# Reshaping a minibinder against a bacterial DUF3237 protein

The target is a bacterial protein containing a DUF3237 domain. Its binding site combines largely hydrophobic side chains on β-strands with loops that carry polar and charged groups.

Target sequence: MPIELIPLCKAEAVLAPPMPVRDPYGSTLLIFEVESISVEGERIRAELAGQASADWMRLSPDMIGTLDVRVTLKTHDGALIYGEYRGRVNTVEGDPDVSAVVFAAPLFSTSDARYEWLNRIQVIAKGLVSADSRRLNYEMYEVR

The starting binder, 84 residues long: NDDSEEERERRRRRMKQLAFPLLQLRAIIEEERRYFKRKNPDADDEDEEDEEKFKKSLGPDGLKMYNILKKLEKEYEELEEKEQ

The predicted pose of the binder on its target:
């Protein structure tokens, strides 16, 4: 039984420079606060809500990044959507045309009846980090 | 500079590839250096003996990151010089 990927949305995030925190576990915690998000899709249009969204990324000594992201979004018609995800960033041998590639598996939550179908789906995302390291562009798909 | 267009494109792609790892490693090593300087306020980055003390303070995992940073910085600097 094959998996199907149904287009969900595209997202662009602008990130602040990372804040490093010393970590006794051999990885370094890099915190990337989110400055803005724009989400565009047939079923969802949204932008960043609030000031609590960030990535608490850990970078191993082998340059393997593991994402730990929480975001809050507000749709064009006023619904709040919470997103959280883990994922991988390849920062050593990335695609020659980008500075890094991200793979993630977002889960979204909302209490708004117009968007509650999000509570029942698994999402998968591929992201590309811009050359200036300030922008992250995701393409997101609903897994079926 | 006696470069083909293909060589110039390859250099620019490599500089793009280096951007994010350099950002991450600089953030990490600069934070480690702030900590080291707090404990060793008279240390001088330009002094070879003081730099060796800094490197020892990082432990094996931190030293690995330090060495990657220096390697990538050198590569980026060389690419940058060829672009001029």
């Amino acid at each position: 039984m094959p998996i199907e990927l149904i287009p969900l949305c595209k997202a662009e995030a602008v990130l602040a420079p990372p804040m490093p925190v010393r970590d006794p576990y051999g990885s370094t915690l890099l915190i990337f606060e989110v400055e803005s998000i724009s989400v565009e899709g047939e079923r969802i249009r949204a932008e960043l809500a609030g000031q609590a969204s960030a990535d608490w990324m850990r970078l191993s000594p082998d340059m393997i990044g593991t994402l730990d992201v929480r975001v809050t979004l507000k749709t064009h018609d006023g619904a709040l959507i919470y997103g959280e995800y883990r994922g991988r960033v390849n920062t050593v041998e990335g695609d020659p045309d980008v500075s890094a590639v991200v793979f993630a598996a977002p889960l979204f939550s909302t209490s708004d009846a117009r968007y509650e179908w999000l509570n029942r789906i698994q999402v998968i995302a591929k992201g590309l980090v811009s050359a200036d390291s300030r922008r992250l562009n995701y393409e997101m798909y609903e897994v079926r | 500079n006696d470069d083909s267009e293909e060589e110039r494109e390859r250099r620019r792609r490599r500089m793009k590839q280096l951007a994010f790892p350099l950002l991450q490693l600089r953030a990490i090593i600069e934070e480690e250096r702030r900590y080291f300087k707090r404990k060793n306020p008279d240390a001088d980055d330009e002094d070879e003996e003081d730099e060796e003390k800094f490197k020892k303070s990082l432990g094996p995992d931190g030293l690995k990151m330090y060495n990657i940073l220096k390697k990538l910085e050198k590569e980026y600097e060389e690419l940058e010089e060829k672009e001029q």

The binder meets the site with helices 1 and 3. Each trial makes one or more swaps in the best design so far, called the reference. All structures and effects here come from computation, and none from experiment.

## Trial 1: K16E, Q17R, A19V and A27Q

On helix 1, Lys16 touches target Ala131, Gln17 contacts target Pro96 and hydrogen-bonds to the Gly94 backbone, Ala19 grazes the surface, and Ala27 meets target Pro20. What happens when all four change?

Result: The modelled interaction gets much weaker, and no reliable pose emerges. Reversing a charge near target Asp97 may contribute, but the swaps cannot be separated.

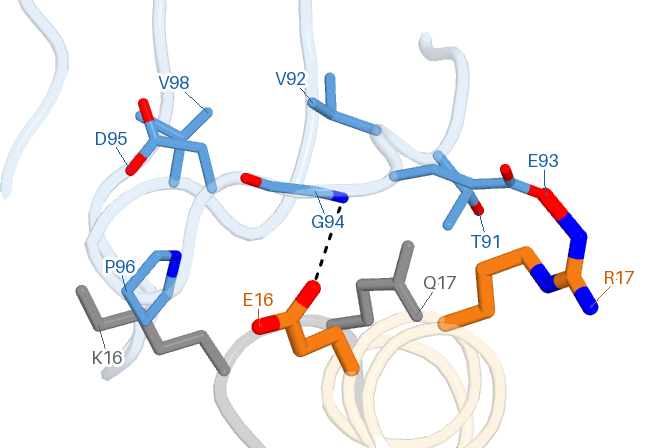
Q17R and K16E beside target Gly94, Asp95 and Pro96, with old side chains gray, new ones orange and target residues blue. Only one of the repeated predictions is pictured each time, with dashes for its possible hydrogen bonds; some don't hold up in repeat predictions, and the text doesn't count them.

## Trial 2: K64E

Lys64, on helix 3, rests against target Pro61 and forms a salt bridge with target Asp62. What does reversing its charge do?

Result: It weakens the modelled interaction and leaves the pose uncertain. Glutamate probably replaces attraction to Asp62 with repulsion.

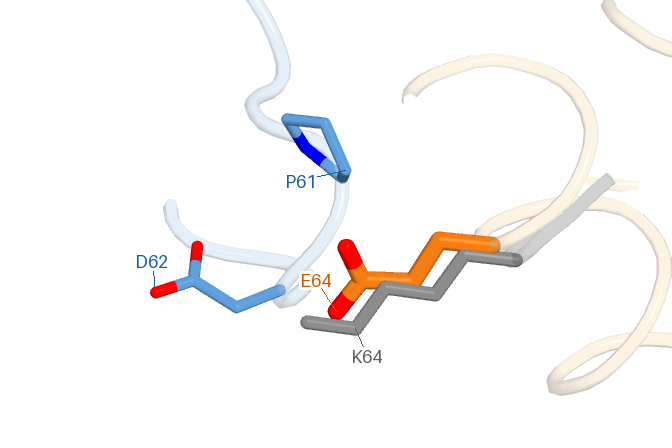
K64E with target Pro61 and Asp62.

## Trial 3: A19L, E32Q and K64G

Binder Ala19 hardly reaches the target, while Glu32 and Lys64 pair with target Arg22 and Asp62. How does enlarging the first and neutralizing the others play out?

Result: The modelled interaction is far weaker, with no dependable placement. Neither new residue at 32 or 64 can form a salt bridge, a plausible cost, and leucine may crowd position 19.

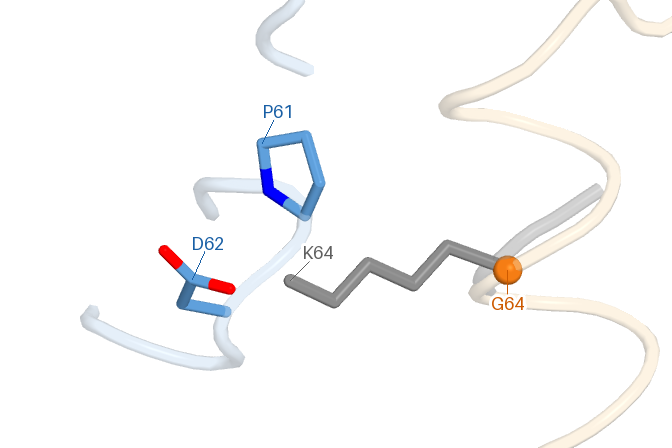
K64G laid onto the earlier design's pose, near target Pro61 and Asp62.

## Trial 4: R13Y, L23M, I28E and E31I

Along helix 1, Arg13 skims target Asp97, Leu23 and Glu31 touch target Pro18 and Pro20, and Ile28 sits against target Thr28, Leu30 and Leu59. What follows from replacing them together?

Result: A much weaker modelled interaction follows, without a trustworthy pose. One suspect among the four is Glu28, which would put a charge against two target leucines.

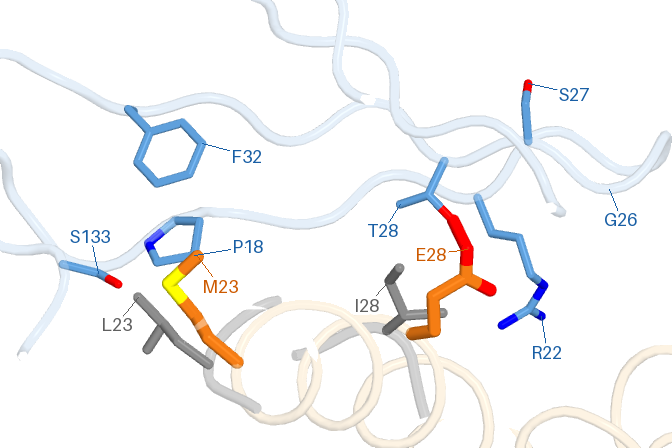
I28E and L23M among target residues including Pro18, Thr28 and Phe32.

## Trial 5: D61Q

Asp61, on helix 3, leans on target Pro61. How does a longer, neutral glutamine compare?

Result: The modelled interaction gets weaker. The pose is too uncertain for contacts to explain why.

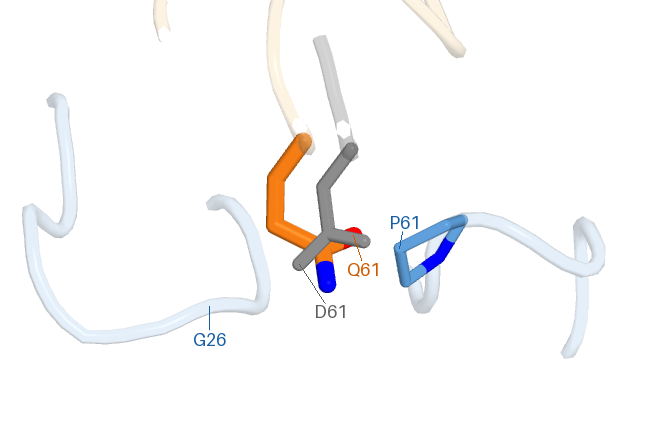
D61Q near target Gly26 and Pro61.

## Trial 6: R13Q, A19G and L25A

Binder Arg13 and Ala19 make only glancing contact, while Leu25 touches target Met63. What if all three shrink?

Result: Together they weaken the modelled interaction. With no clear pose, the loss cannot be traced to any one swap, and the starting design remains the reference.

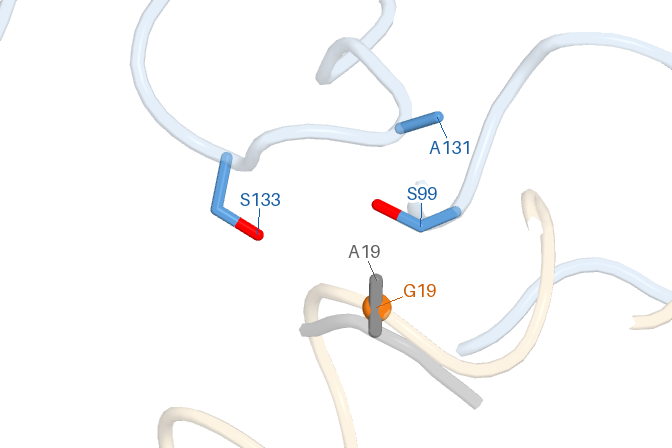
A19G opposite target Ser99, Ala131 and Ser133.

## Trial 7: Q24V

Gln24, on helix 1, lies against target Leu30, Leu59 and Thr91, hydrogen-bonding to the last. What does a small, nonpolar valine do here?

Result: The modelled interaction gets stronger, and this becomes the reference. Val24 keeps both leucine contacts but gives up Thr91, and binder Phe20 loses touch with target Val129. Matching the leucines with a nonpolar neighbor apparently outweighs the hydrogen bond, perhaps because burying an amide means stripping away its water.

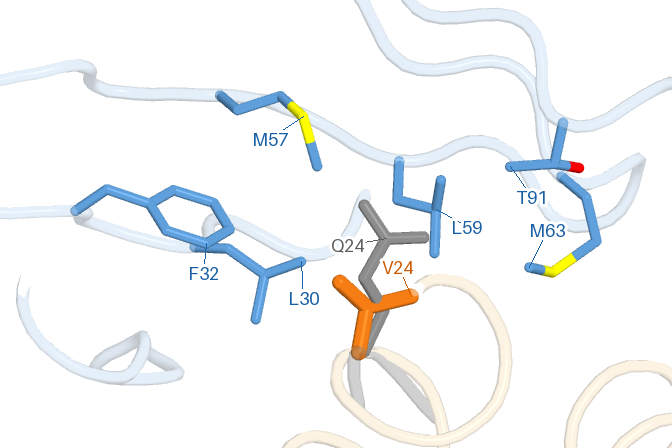
Q24V with target residues including Leu30, Leu59 and Thr91.

## Trial 8: K16R

In this reference, binder Lys16 touches target Ala131 and forms a salt bridge with target Asp97. Does arginine make a difference?

Result: The modelled interaction is about the same, so the swap is not kept. Arginine makes the same contacts, suggesting that either positive side chain serves.

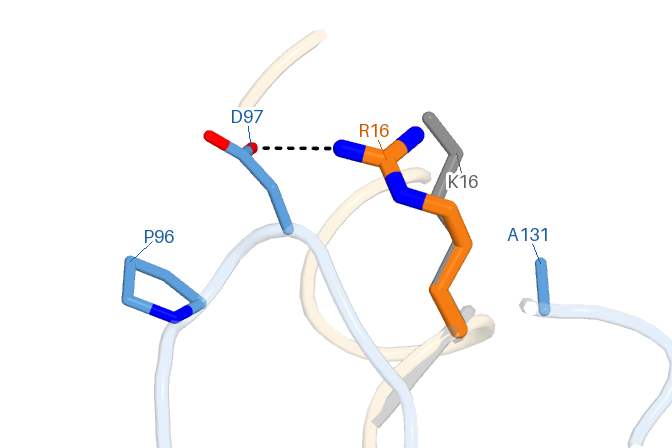
K16R beside target Pro96, Asp97 and Ala131.

## Trial 9: F20E

Phe20, on helix 1, nestles among target Phe32, Val89, Thr91, Ser99 and Ala100. How does glutamate fare in its place?

Result: The modelled interaction weakens sharply, and the binder has no convincing pose. This largely nonpolar patch probably needs the ring's broad surface and offers little to offset a buried charge.

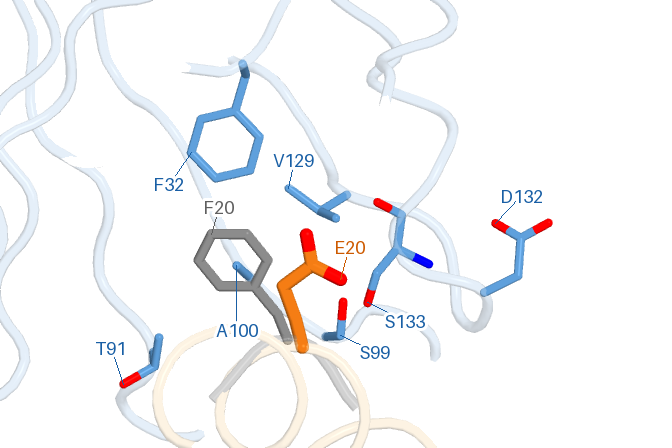
F20E laid onto the earlier design's pose, near target Phe32, Thr91, Ser99 and Ala100.

## Trial 10: I28V

Binder Ile28 contacts target Thr28, Leu30 and Leu59. What comes of trimming it by one carbon?

Result: The trim strengthens the modelled interaction and is carried forward. Val28 keeps Thr28 and Leu30 but leaves Leu59, while binder Glu32 gains packing against target Arg22. A smaller side chain that stays nonpolar may let this part of the helix settle closer.

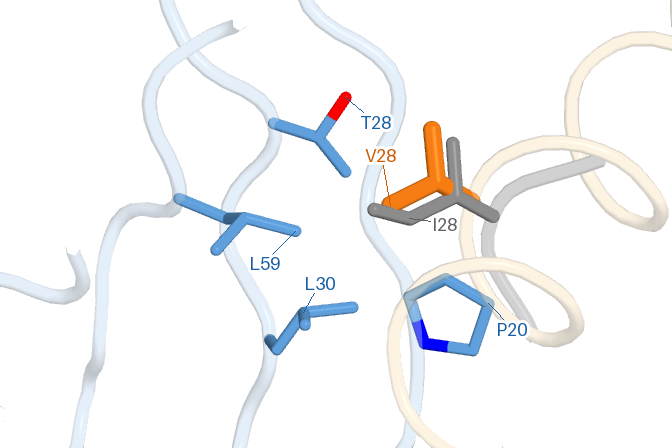
I28V with target Pro20, Thr28, Leu30 and Leu59.

## Trial 11: I68T

Ile68, on helix 3, now only brushes target Pro61 and Met63. Does a more polar threonine matter?

Result: The modelled interaction holds roughly steady, and the reference stays. Thr68 makes no persistent contact, so there was probably little to lose.

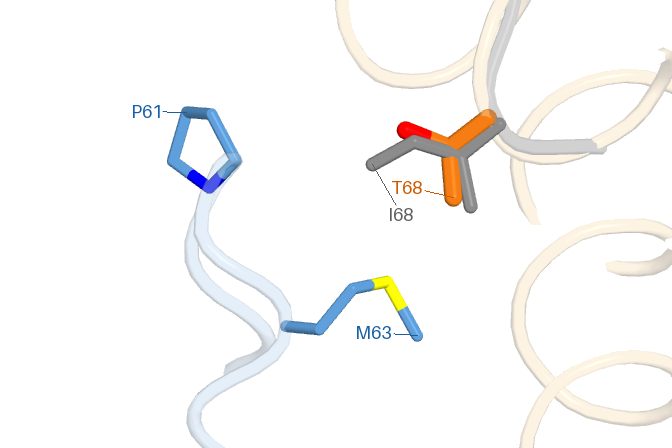
I68T near target Pro61 and Met63.

## Trial 12: R13Q, L23V, A27V and D61E

Binder Arg13, Leu23, Ala27 and Asp61 each touch a target proline: Pro96, Pro18, Pro20 and Pro61, respectively. What is the effect of swapping all four?

Result: The modelled interaction becomes much weaker. Every one of those proline contacts survives, and Val23 adds target Ser133, so the contacts do not explain the drop.

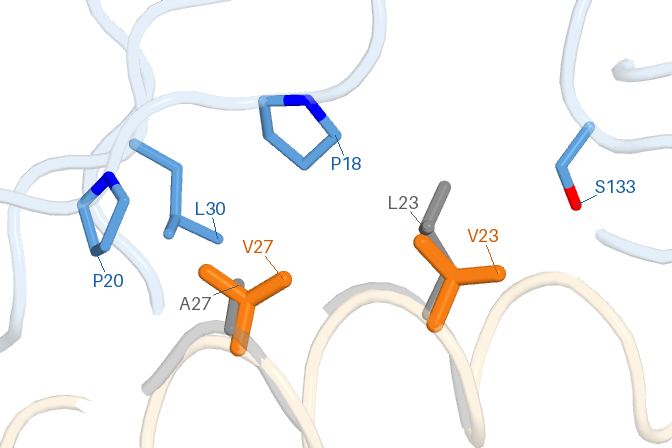
A27V and L23V with target Pro18, Pro20, Leu30 and Ser133.

## Trial 13: K16R, L25A, G62I and M65I

On helix 1, Lys16 now touches target Ala131, and Leu25 touches target Met63. On helix 3, Gly62 has no lasting contact, while Met65 meets target Leu59 and Pro61. What happens when both helices change?

Result: The modelled interaction grows stronger, and all four swaps enter the reference. Arg16 adds a salt bridge to target Asp97, Ala25 retains Met63, Ile62 reaches target Gly26, and Ile65 lies against target Pro61 and Met63.

Binder Ala27 leaves target Pro20, but Val28 and Glu31 now touch target Ser27, whose backbone hydrogen-bonds to binder Glu32. A closer fit to that loop may explain the gain, though no single swap can claim it.

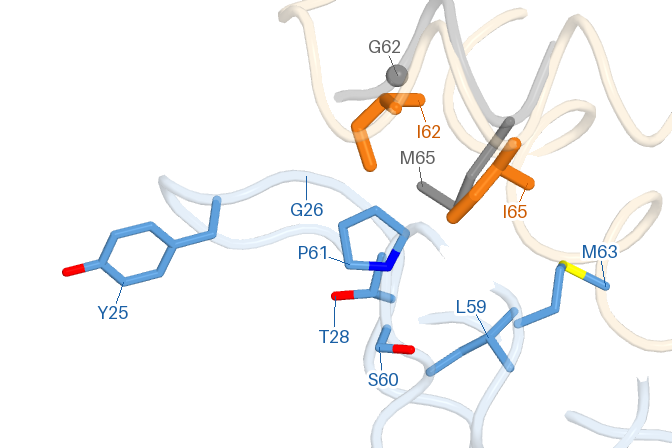
M65I and G62I near target Gly26, Leu59, Pro61 and Met63.

## Trial 14: L23E, R34H and K64F

Binder Leu23 rests on target Pro18, Arg34 grazes target Pro20, and Lys64 touches target Pro61. How does redistributing their charges turn out?

Result: The modelled interaction is much weaker. Glu23 keeps Pro18 and gains a salt bridge to target Arg134, Phe64 keeps Pro61, and His34 has no stable contact. Binder Ala27 regains Pro20, but the contacts with target Ser27 disappear, a loss that may outweigh the new charge pair.

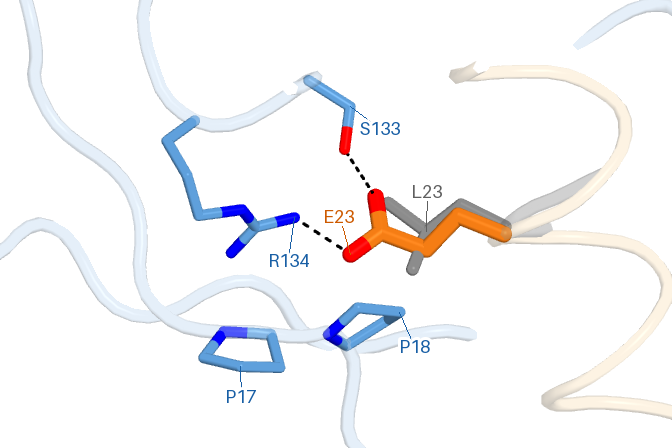
L23E beside target Pro17, Pro18, Ser133 and Arg134.

## Trial 15: A19G, I68T and K71A

Binder Ala19 skims target Ser99, Ala131 and Ser133. On helix 3, Ile68 now touches target Met63, and Lys71 has no regular partner. What do three smaller residues bring?

Result: They bring a stronger modelled interaction and a new reference. Contacts at the swapped positions are essentially unchanged, but binder Phe20 trades target Phe32 and Thr91 for Met57. Glycine might give the neighboring ring room to shift, although its effect is not isolated.

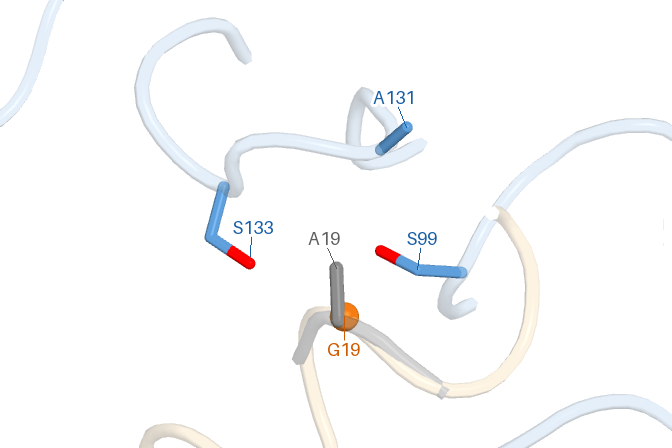
A19G facing target Ser99, Ala131 and Ser133.

## Trial 16: A25D

Binder Ala25 sits against target Met63. What if it becomes aspartate?

Result: The modelled interaction gets far weaker, and no reliable pose remains. Both leucine and alanine can contact this methionine, so charge is a likelier problem than size.

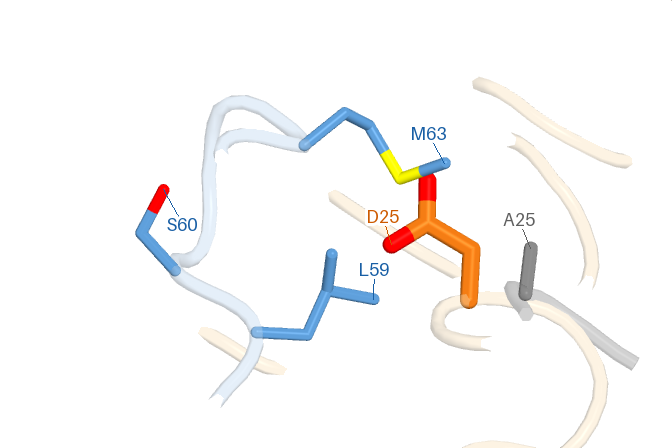
A25D laid onto the earlier design's pose, beside target Leu59, Ser60 and Met63.

## Trial 17: E31K

Binder Glu31 touches target Pro20 and Ser27. How does a positive charge behave here?

Result: The modelled interaction weakens. Lys31 keeps Pro20 and meets target Arg22, while the binder loses its Ser27 contacts and the one between Ala27 and target Leu30. Repulsion from Arg22 may unsettle this stretch.

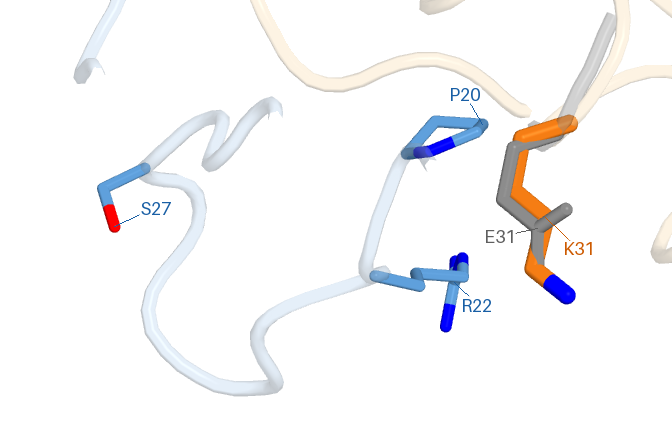
E31K with target Pro20, Arg22 and Ser27.

## The final design

The best design comes from trial 15, with a modelled interaction far stronger than at the start. It carries K16R, A19G, Q24V, L25A, I28V, G62I, M65I, I68T and K71A.

Final sequence: NDDSEEERERRRRRMRQLGFPLLVARAVIEEERRYFKRKNPDADDEDEEDEEKFKKSLGPDILKIYNTLKALEKEYEELEEKEQ

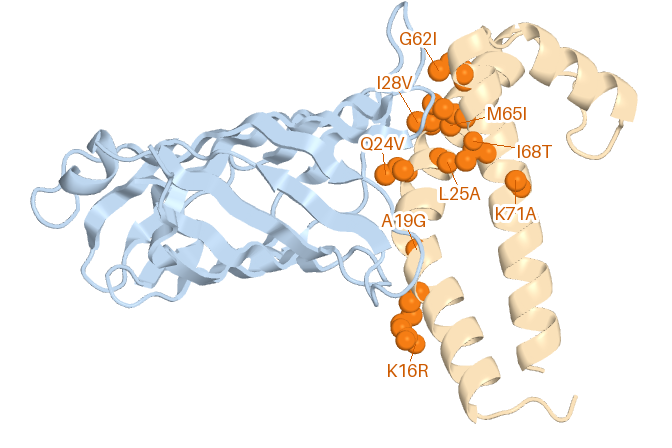
The final complex, with the target pale blue, the binder pale orange and side chains that differ from the start as orange spheres.

## What this target wants from a binder

The predictions favor a nonpolar core on helix 1: an aromatic Phe20 against target Met57, Val89 and Ala100, compact valines at 24 and 28 against target Leu30, and a nonpolar residue at 25 beside target Met63. On helix 3, isoleucines at 62 and 65 extend the packing, though they are tested only within a group.

Around that core, the models favor complementary charges: a positive residue at 16 for target Asp97, and glutamates at 31 and 32 by the target's Arg22 and Ser27 loop.

The predictions argue against acidic residues at binder positions 20, 25 and 64, and possibly 28, as well as lysine at 31 and glutamine at 61. They also suggest that an extra hydrogen bond or salt bridge is worth having only when the surrounding fit is preserved.